Substitutions in a minibinder against a Thermotogales histidine kinase

Target histidine kinase (possibly a single domain): MGLLTLADHVHDIAENAVKAGAKNVKLIINETEDFFLFSVEDDGPGIKNVEDVFDPFYTTRSKKIRKVGLGLPFLKQATEATGGFVKIESEIGKGTKVTAKFFKKHIDCQPVGDLASVFFSLLMNQNVNFKIIRCRNDDCYSIESDIIKKYLGNIDSSSKLKILKDIINEMEKNLEEE

Starting minibinder, 76 residues: MKYNPKTLRIDKKRAESLARLLKGYGLPADITFELKPDTTPEQVAAYRQELEKAVLGIMPGGKFKLNFNILTKEEQ

Computed backbone of the complex, before any changes:
Amino acid sequence: MGLLTLADHVHDIAENAVKAGAKNVKLIINETEDFFLFSVEDDGPGIKNVEDVFDPFYTTRSKKIRKVGLGLPFLKQATEATGGFVKIESEIGKGTKVTAKFFKKHIDCQPVGDLASVFFSLLMNQNVNFKIIRCRNDDCYSIESDIIKKYLGNIDSSSKLKILKDIINEMEKNLEEE
Amino acid sequence: MKYNPKTLRIDKKRAESLARLLKGYGLPADITFELKPDTTPEQVAAYRQELEKAVLGIMPGGKFKLNFNILTKEEQ
């Protein structure tokens, strides 16, 4: 998966939490006409040397950093190209929270992309509970994988896949567009 | 930020369309609404009443559960 859209960045950062061994991930996306803000908070093992994860030279040389994802330097570059930022808060044994802000009106801002497909991919994870909160201005919805599993069980058939896609598309379709 | 009537209208529309979708699949509706941090208990009760009325009109057998979560400042 390339990092060509804001949704690609969301997906990459959320996957870092899964690869790190988190069991619970909270993804929050707040979008307005002016900005796209997302955070990924997990209960994984945390990051010891936070400064190193933004060093492109360090991350491209380390096999261990490649498992955490090579997208953090790219995310930092992409956010800062719009005047935005990336922030990491982490404590060993407690977890990590990554926050990223893009200013959408800047000519260098990447397109938002297909958030529904990203949510579908994340909610398919069988070993991690994702809670996704998606807001556009004051209009918010949430989807949680534990609730999906409660009513659908494991998503192990084409009919269940269709139901999940329909739920996600219905949620996203009803967001405020004004 | 205070909750406004436009957001209630949108949440009602979302609840109705999701209820129709799930009814069509023969599934119950279990929907969570995320409310702003300054939402009062009185506002939650009024909100619940409106949304339950709307969903009951689609699922008269009462096969639904509506959950209301108040976001923290950090989640907003």

The site on the target combined a helical surface, running from I147 to L175, with neighboring strands and a loop bearing N137 and D138. The binder met it with its first helix, a strand, loops and its C-terminal tail. All structures and binding effects were computed, and none was measured. Each step altered the parent sequence, meaning the best design so far.

The first step was Y25→D, in the binder's first helix, where tyrosine lay against target I163 and hydrogen-bonded to D166. The variant's predicted affinity came out far behind the parent's, and no reliable pose emerged. Aspartate probably left I163 uncovered while bringing a negative charge toward D166.

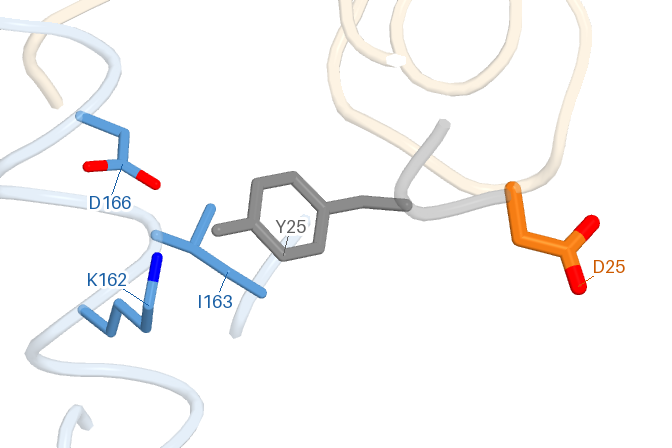
Y25→D on the parent's pose, with the old side chain gray, the new one orange and target K162, I163 and D166 blue. Each close-up shows one of several predicted models, with close polar atoms joined by dashes; the discussion ignores those that don't recur across predictions.

Next came E34→D + Q76→D. The binder's strand residue E34 formed a salt bridge with target K131 and touched I133 and S142, while terminal Q76 grazed target N30. With both substitutions, engagement was expected to be severely impaired. D34 still hydrogen-bonded to S142 but lost K131 and I133, plausibly because it was too short. D76 touched target L37, and its share of the loss was unclear.

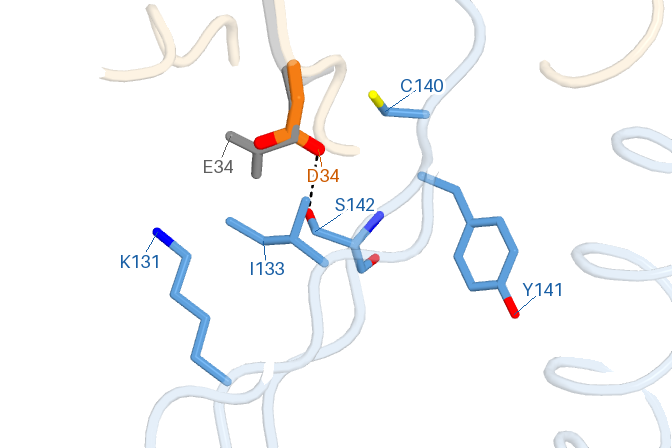
E34→D near target K131, I133 and S142.

Q76→R then changed that lightly engaged terminal residue alone. According to the prediction, the variant bound better than the parent. Arginine hydrogen-bonded to target N30 and the N137 backbone and formed a salt bridge with D138. Its length and positive charge apparently suited this acidic loop, and the variant became the parent sequence.

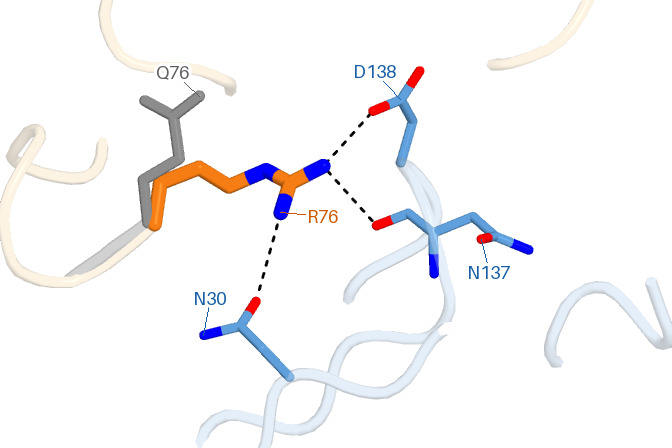
Q76→R near target N30, N137 and D138.

I10→F + R14→H altered the first helix. Binder I10 touched target D139 and E176, while R14 paired with D139 and contacted C140, Y141, M171 and N174. Predicted affinity came out ahead of the parent's. F10 spread across D139, C140, N174 and L175, and H14 gave up the salt bridge but kept Y141, M171 and a hydrogen bond to N174. Binder K13 also reached N174. The rings may have fitted this patch better, though neither could be credited alone. Both were carried forward.

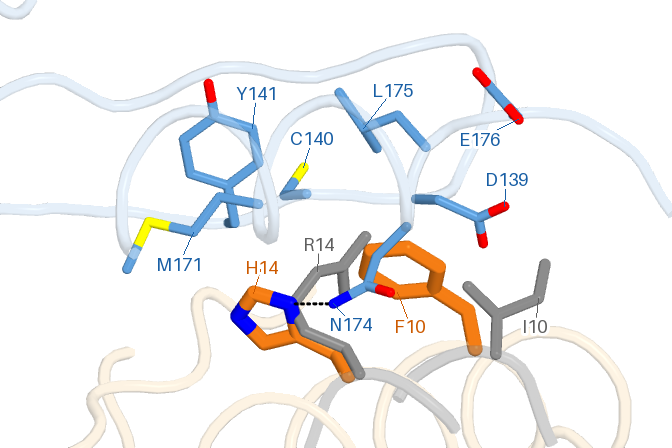
I10→F + R14→H near target D139, Y141, M171, N174 and L175.

In S17→Y + E74→D, the binder's helical serine had touched target E170 and hydrogen-bonded to N174, and its tail glutamate had paired with K97 near E89. Engagement was expected to suffer badly. Neither new residue held a steady contact, and binder K13 lost N174. Tyrosine may have been too bulky and aspartate too short, but their effects could not be separated.

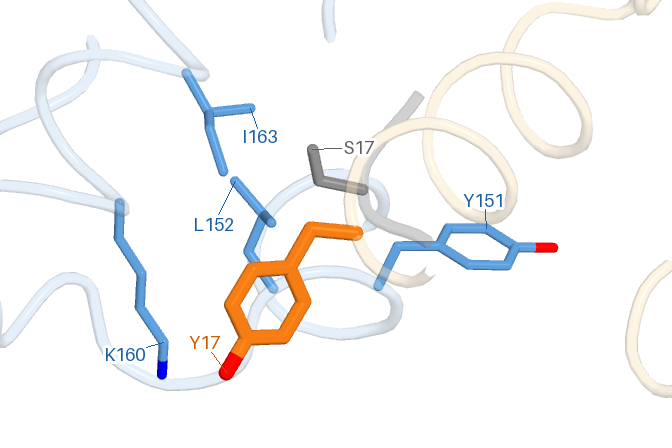
S17→Y, with the old binder laid onto the new pose, near target Y151, L152, K160 and I163.

L18→D + L27→I replaced two binder leucines, a helical one against target E170 and M171 and a loop one against L152 and I163. The prediction had this variant binding far worse, without a dependable pose. Burying aspartate beside E170 seemed the likelier cause, although isoleucine's different branching could have contributed.

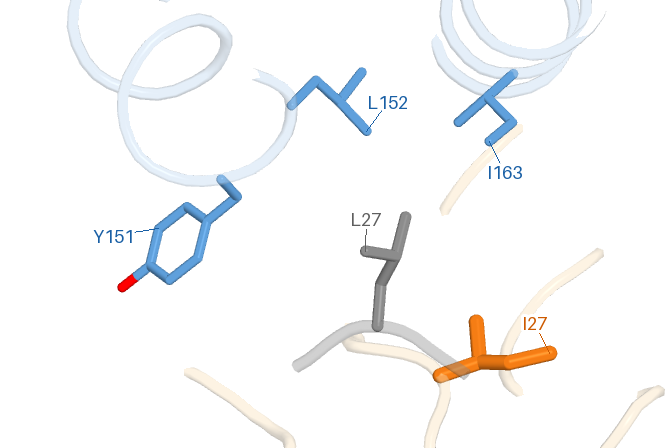
L27→I on the parent's pose, near target Y151, L152 and I163.

F10→R + K36→P removed the binder's ring against target D139, C140, N174 and L175, along with its loop salt bridge to D138. Computed affinity fell behind the parent's. R10 paired with D139 and bonded to the D138 backbone, but left the ring's other partners, and P36 made no lasting contact. The new salt bridge apparently could not offset the combined losses.

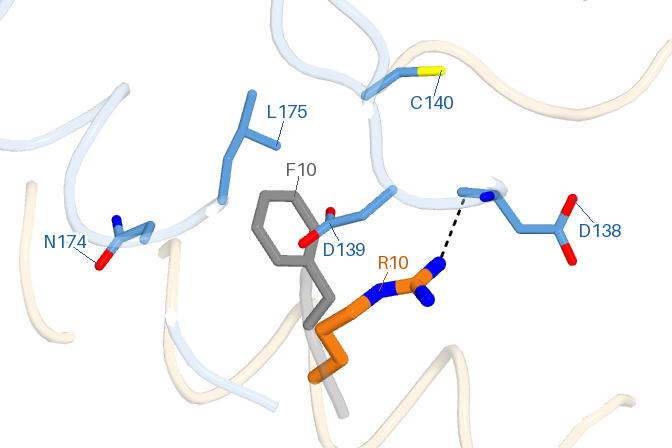
F10→R near target D138, D139, C140, N174 and L175.

E34→N put a shorter, neutral side chain where the binder had contacted target K131, I133 and S142. This was expected to impair engagement. Asparagine retained only the hydrogen bond to S142, suggesting that glutamate's charge and reach both mattered.

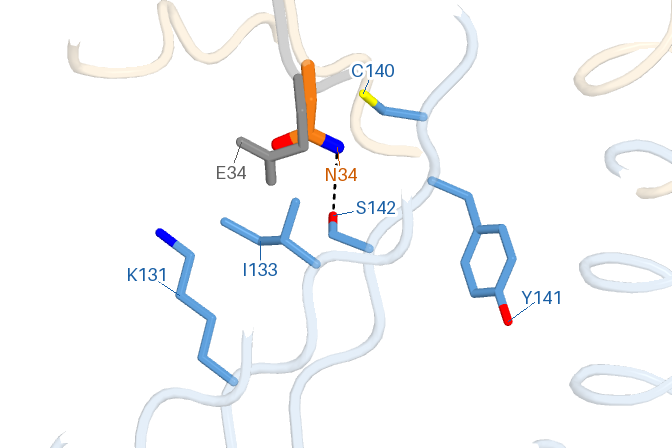
E34→N near target K131, I133 and S142.

Y25→W + D30→R followed. Binder Y25 contacted target I163 and D166, while the strand residue D30 rested on I147 and Y151 and hydrogen-bonded to the latter. Binding was predicted to be much worse, and the complex had no trustworthy pose. Either larger side chain might have crowded the interface, and tryptophan lacked tyrosine's hydroxyl.

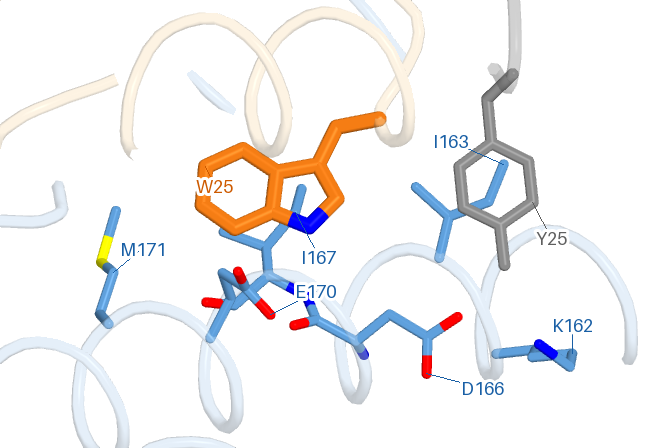
Y25→W on the parent's pose, near target I163, D166 and I167.

E34→Y returned to the binder's partner for target K131, I133 and S142. Modelled affinity came out far behind the parent's. Tyrosine covered I133 and S142 and hydrogen-bonded to E144, but the salt bridge vanished and the binder's tail lost its bonds to target N30. Every replacement tried at position 34 had lost K131, pointing to that pairing as important.

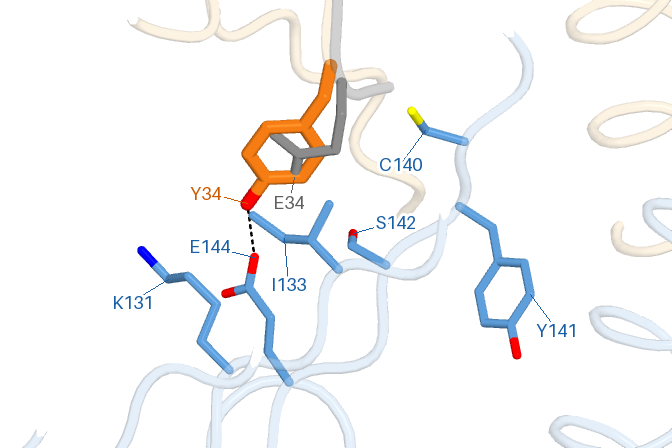
E34→Y near target K131, I133, S142 and E144.

K13→R exchanged positive side chains in the binder's helix, where lysine touched target N174 and bonded to its backbone. Engagement was expected to be preserved. Arginine kept that bond and added a salt bridge to E177, perhaps too exposed to water to contribute much. The parent kept K13.

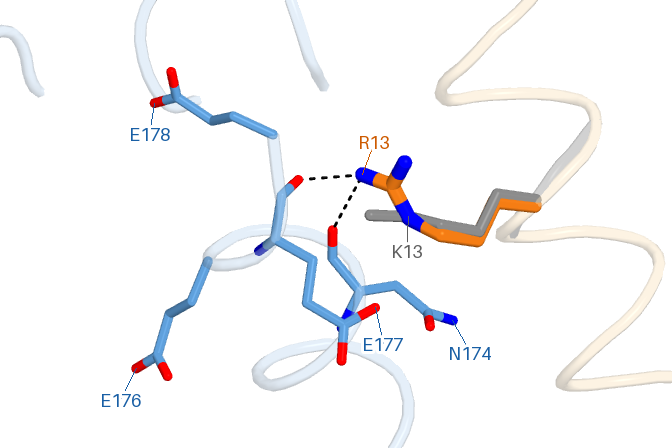
K13→R near target N174, E177 and E178.

L27→K placed a charge in the binder loop that lay against target L152 and I163. According to the prediction, the variant bound far worse, and its pose was unresolved. Those hydrophobic neighbors probably offered lysine nothing in return for shedding its water.

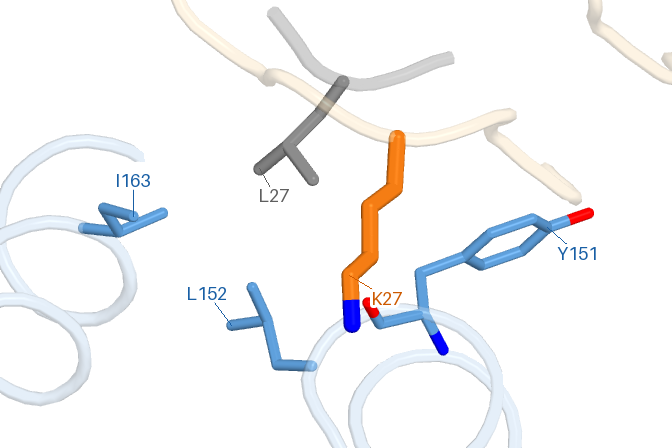
L27→K on the parent's pose, near target Y151, L152 and I163.

M1→Q changed the binder's N-terminus, which had no stable contact with the target. Predicted affinity came out about even. Glutamine also stayed clear of the interface, which likely explained the indifference, and M1 was retained.

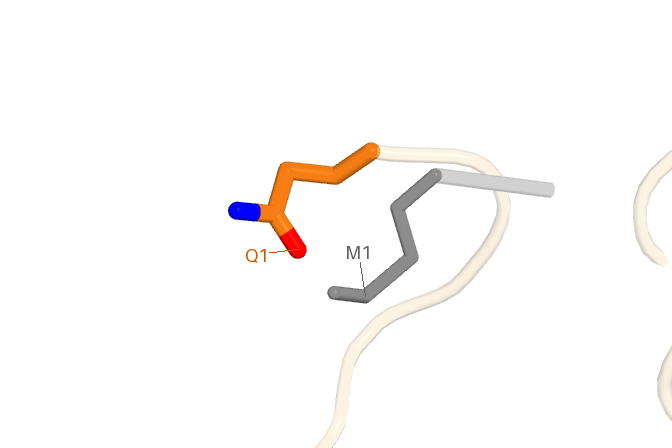
M1→Q, with no target residue close enough to be drawn.

Y25→T + R76→P altered two binder regions. Y25 contacted target I163 and D166, while R76 bonded to N30, N137 and D138 and now also lay against C135 and C140. Engagement was expected to be greatly impaired, and no credible pose was found. Threonine probably lacked tyrosine's reach, while proline could supply neither arginine's charge nor its hydrogen bonds.

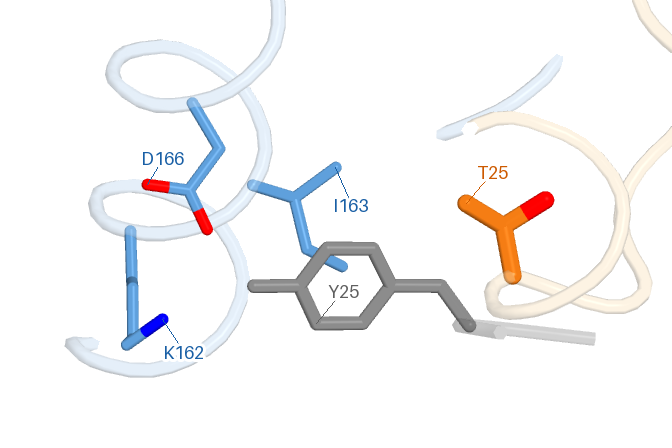
Y25→T on the parent's pose, near target K162, I163 and D166.

F10→S + L27→V shrank the binder residues covering target D139, C140, N174 and L175, and L152 and I163, respectively. The variant was predicted to bind worse than the parent. Serine only hydrogen-bonded to D139, and valine kept L152 but lost I163. Reduced packing at either site could have been responsible.

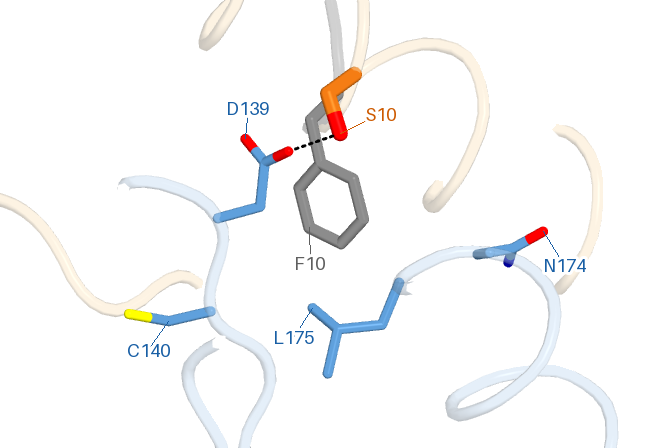
F10→S near target D139, C140, N174 and L175.

L22→I + R76→E changed the binder's helical contact with target I167 and reversed the charge that paired with D138. Computed affinity fell far behind, with no convincing pose. Repulsion from D138 was a plausible cause, although isoleucine, which branches nearer the backbone, might also have fitted poorly.

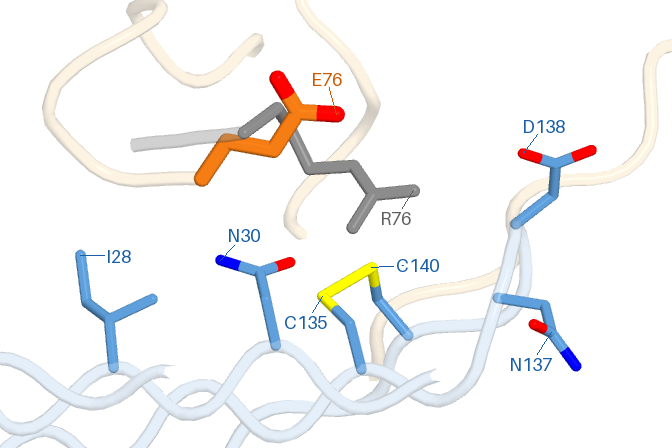
R76→E on the parent's pose, near target N30, N137 and D138.

L21→E altered a binder helix residue resting on target D166, I167 and E170. Engagement was expected to drop sharply, and the variant could not be placed reliably. Glutamate would presumably have sat between two acids while covering I167 poorly.

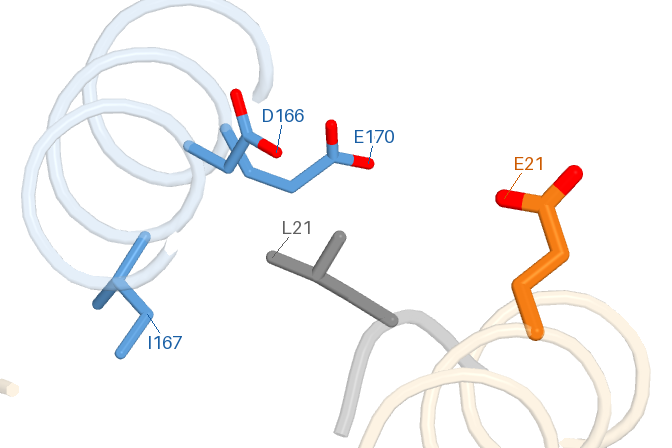
L21→E on the parent's pose, near target D166, I167 and E170.

T7→L + L21→N paired a change at that same binder leucine with one at a helical threonine that only brushed target D138 and D139. The prediction showed far worse binding, again without a settled pose. Asparagine carried no charge, so lost hydrophobic packing could explain both results at position 21, although L7 may have contributed here.

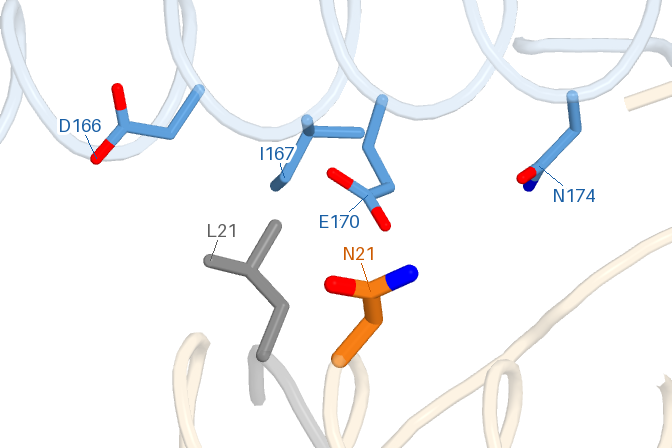
L21→N on the parent's pose, near target D166, I167 and E170.

The best design overall carried I10→F + R14→H + Q76→R. It was predicted to bind far better than the starting design, with a confidently modelled interface.

Final minibinder: MKYNPKTLRFDKKHAESLARLLKGYGLPADITFELKPDTTPEQVAAYRQELEKAVLGIMPGGKFKLNFNILTKEER

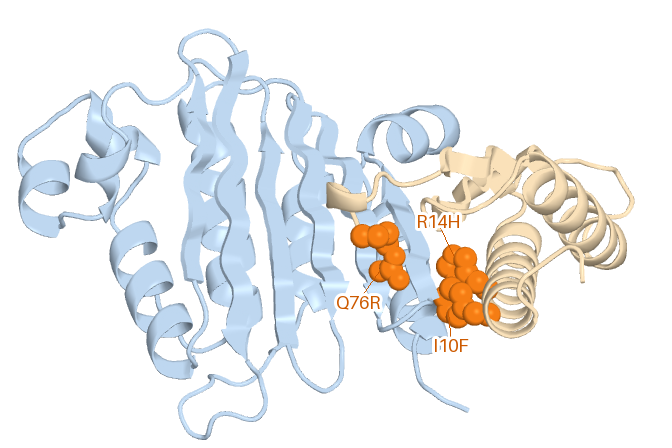
The final complex, with the target pale blue, the binder pale orange and the side chains that differ from the start as orange spheres.

The predictions favored a binder that covered target L152, I163, I167 and M171 with hydrophobic side chains. Leucines at binder positions 18, 21, 22 and 27 did this, alongside Y25, which also hydrogen-bonded to target D166. The clearest evidence came from positions 21, 25 and 27, where a single charged substitution caused a large predicted loss. Further along the helix, the favored arrangement was an aromatic F10 together with H14, near a small S17, although these were only changed in pairs.

Around that core, the predictions favored charges long enough to reach their partners: glutamate at binder position 34 for target K131, and arginine at 76 for target D138. Binder position 13 accepted lysine or arginine, and position 1 tolerated glutamine. The changes to avoid were charges in the hydrophobic patch, acids facing target D166, E170 or D138, and side chains that gave up the K131 salt bridge.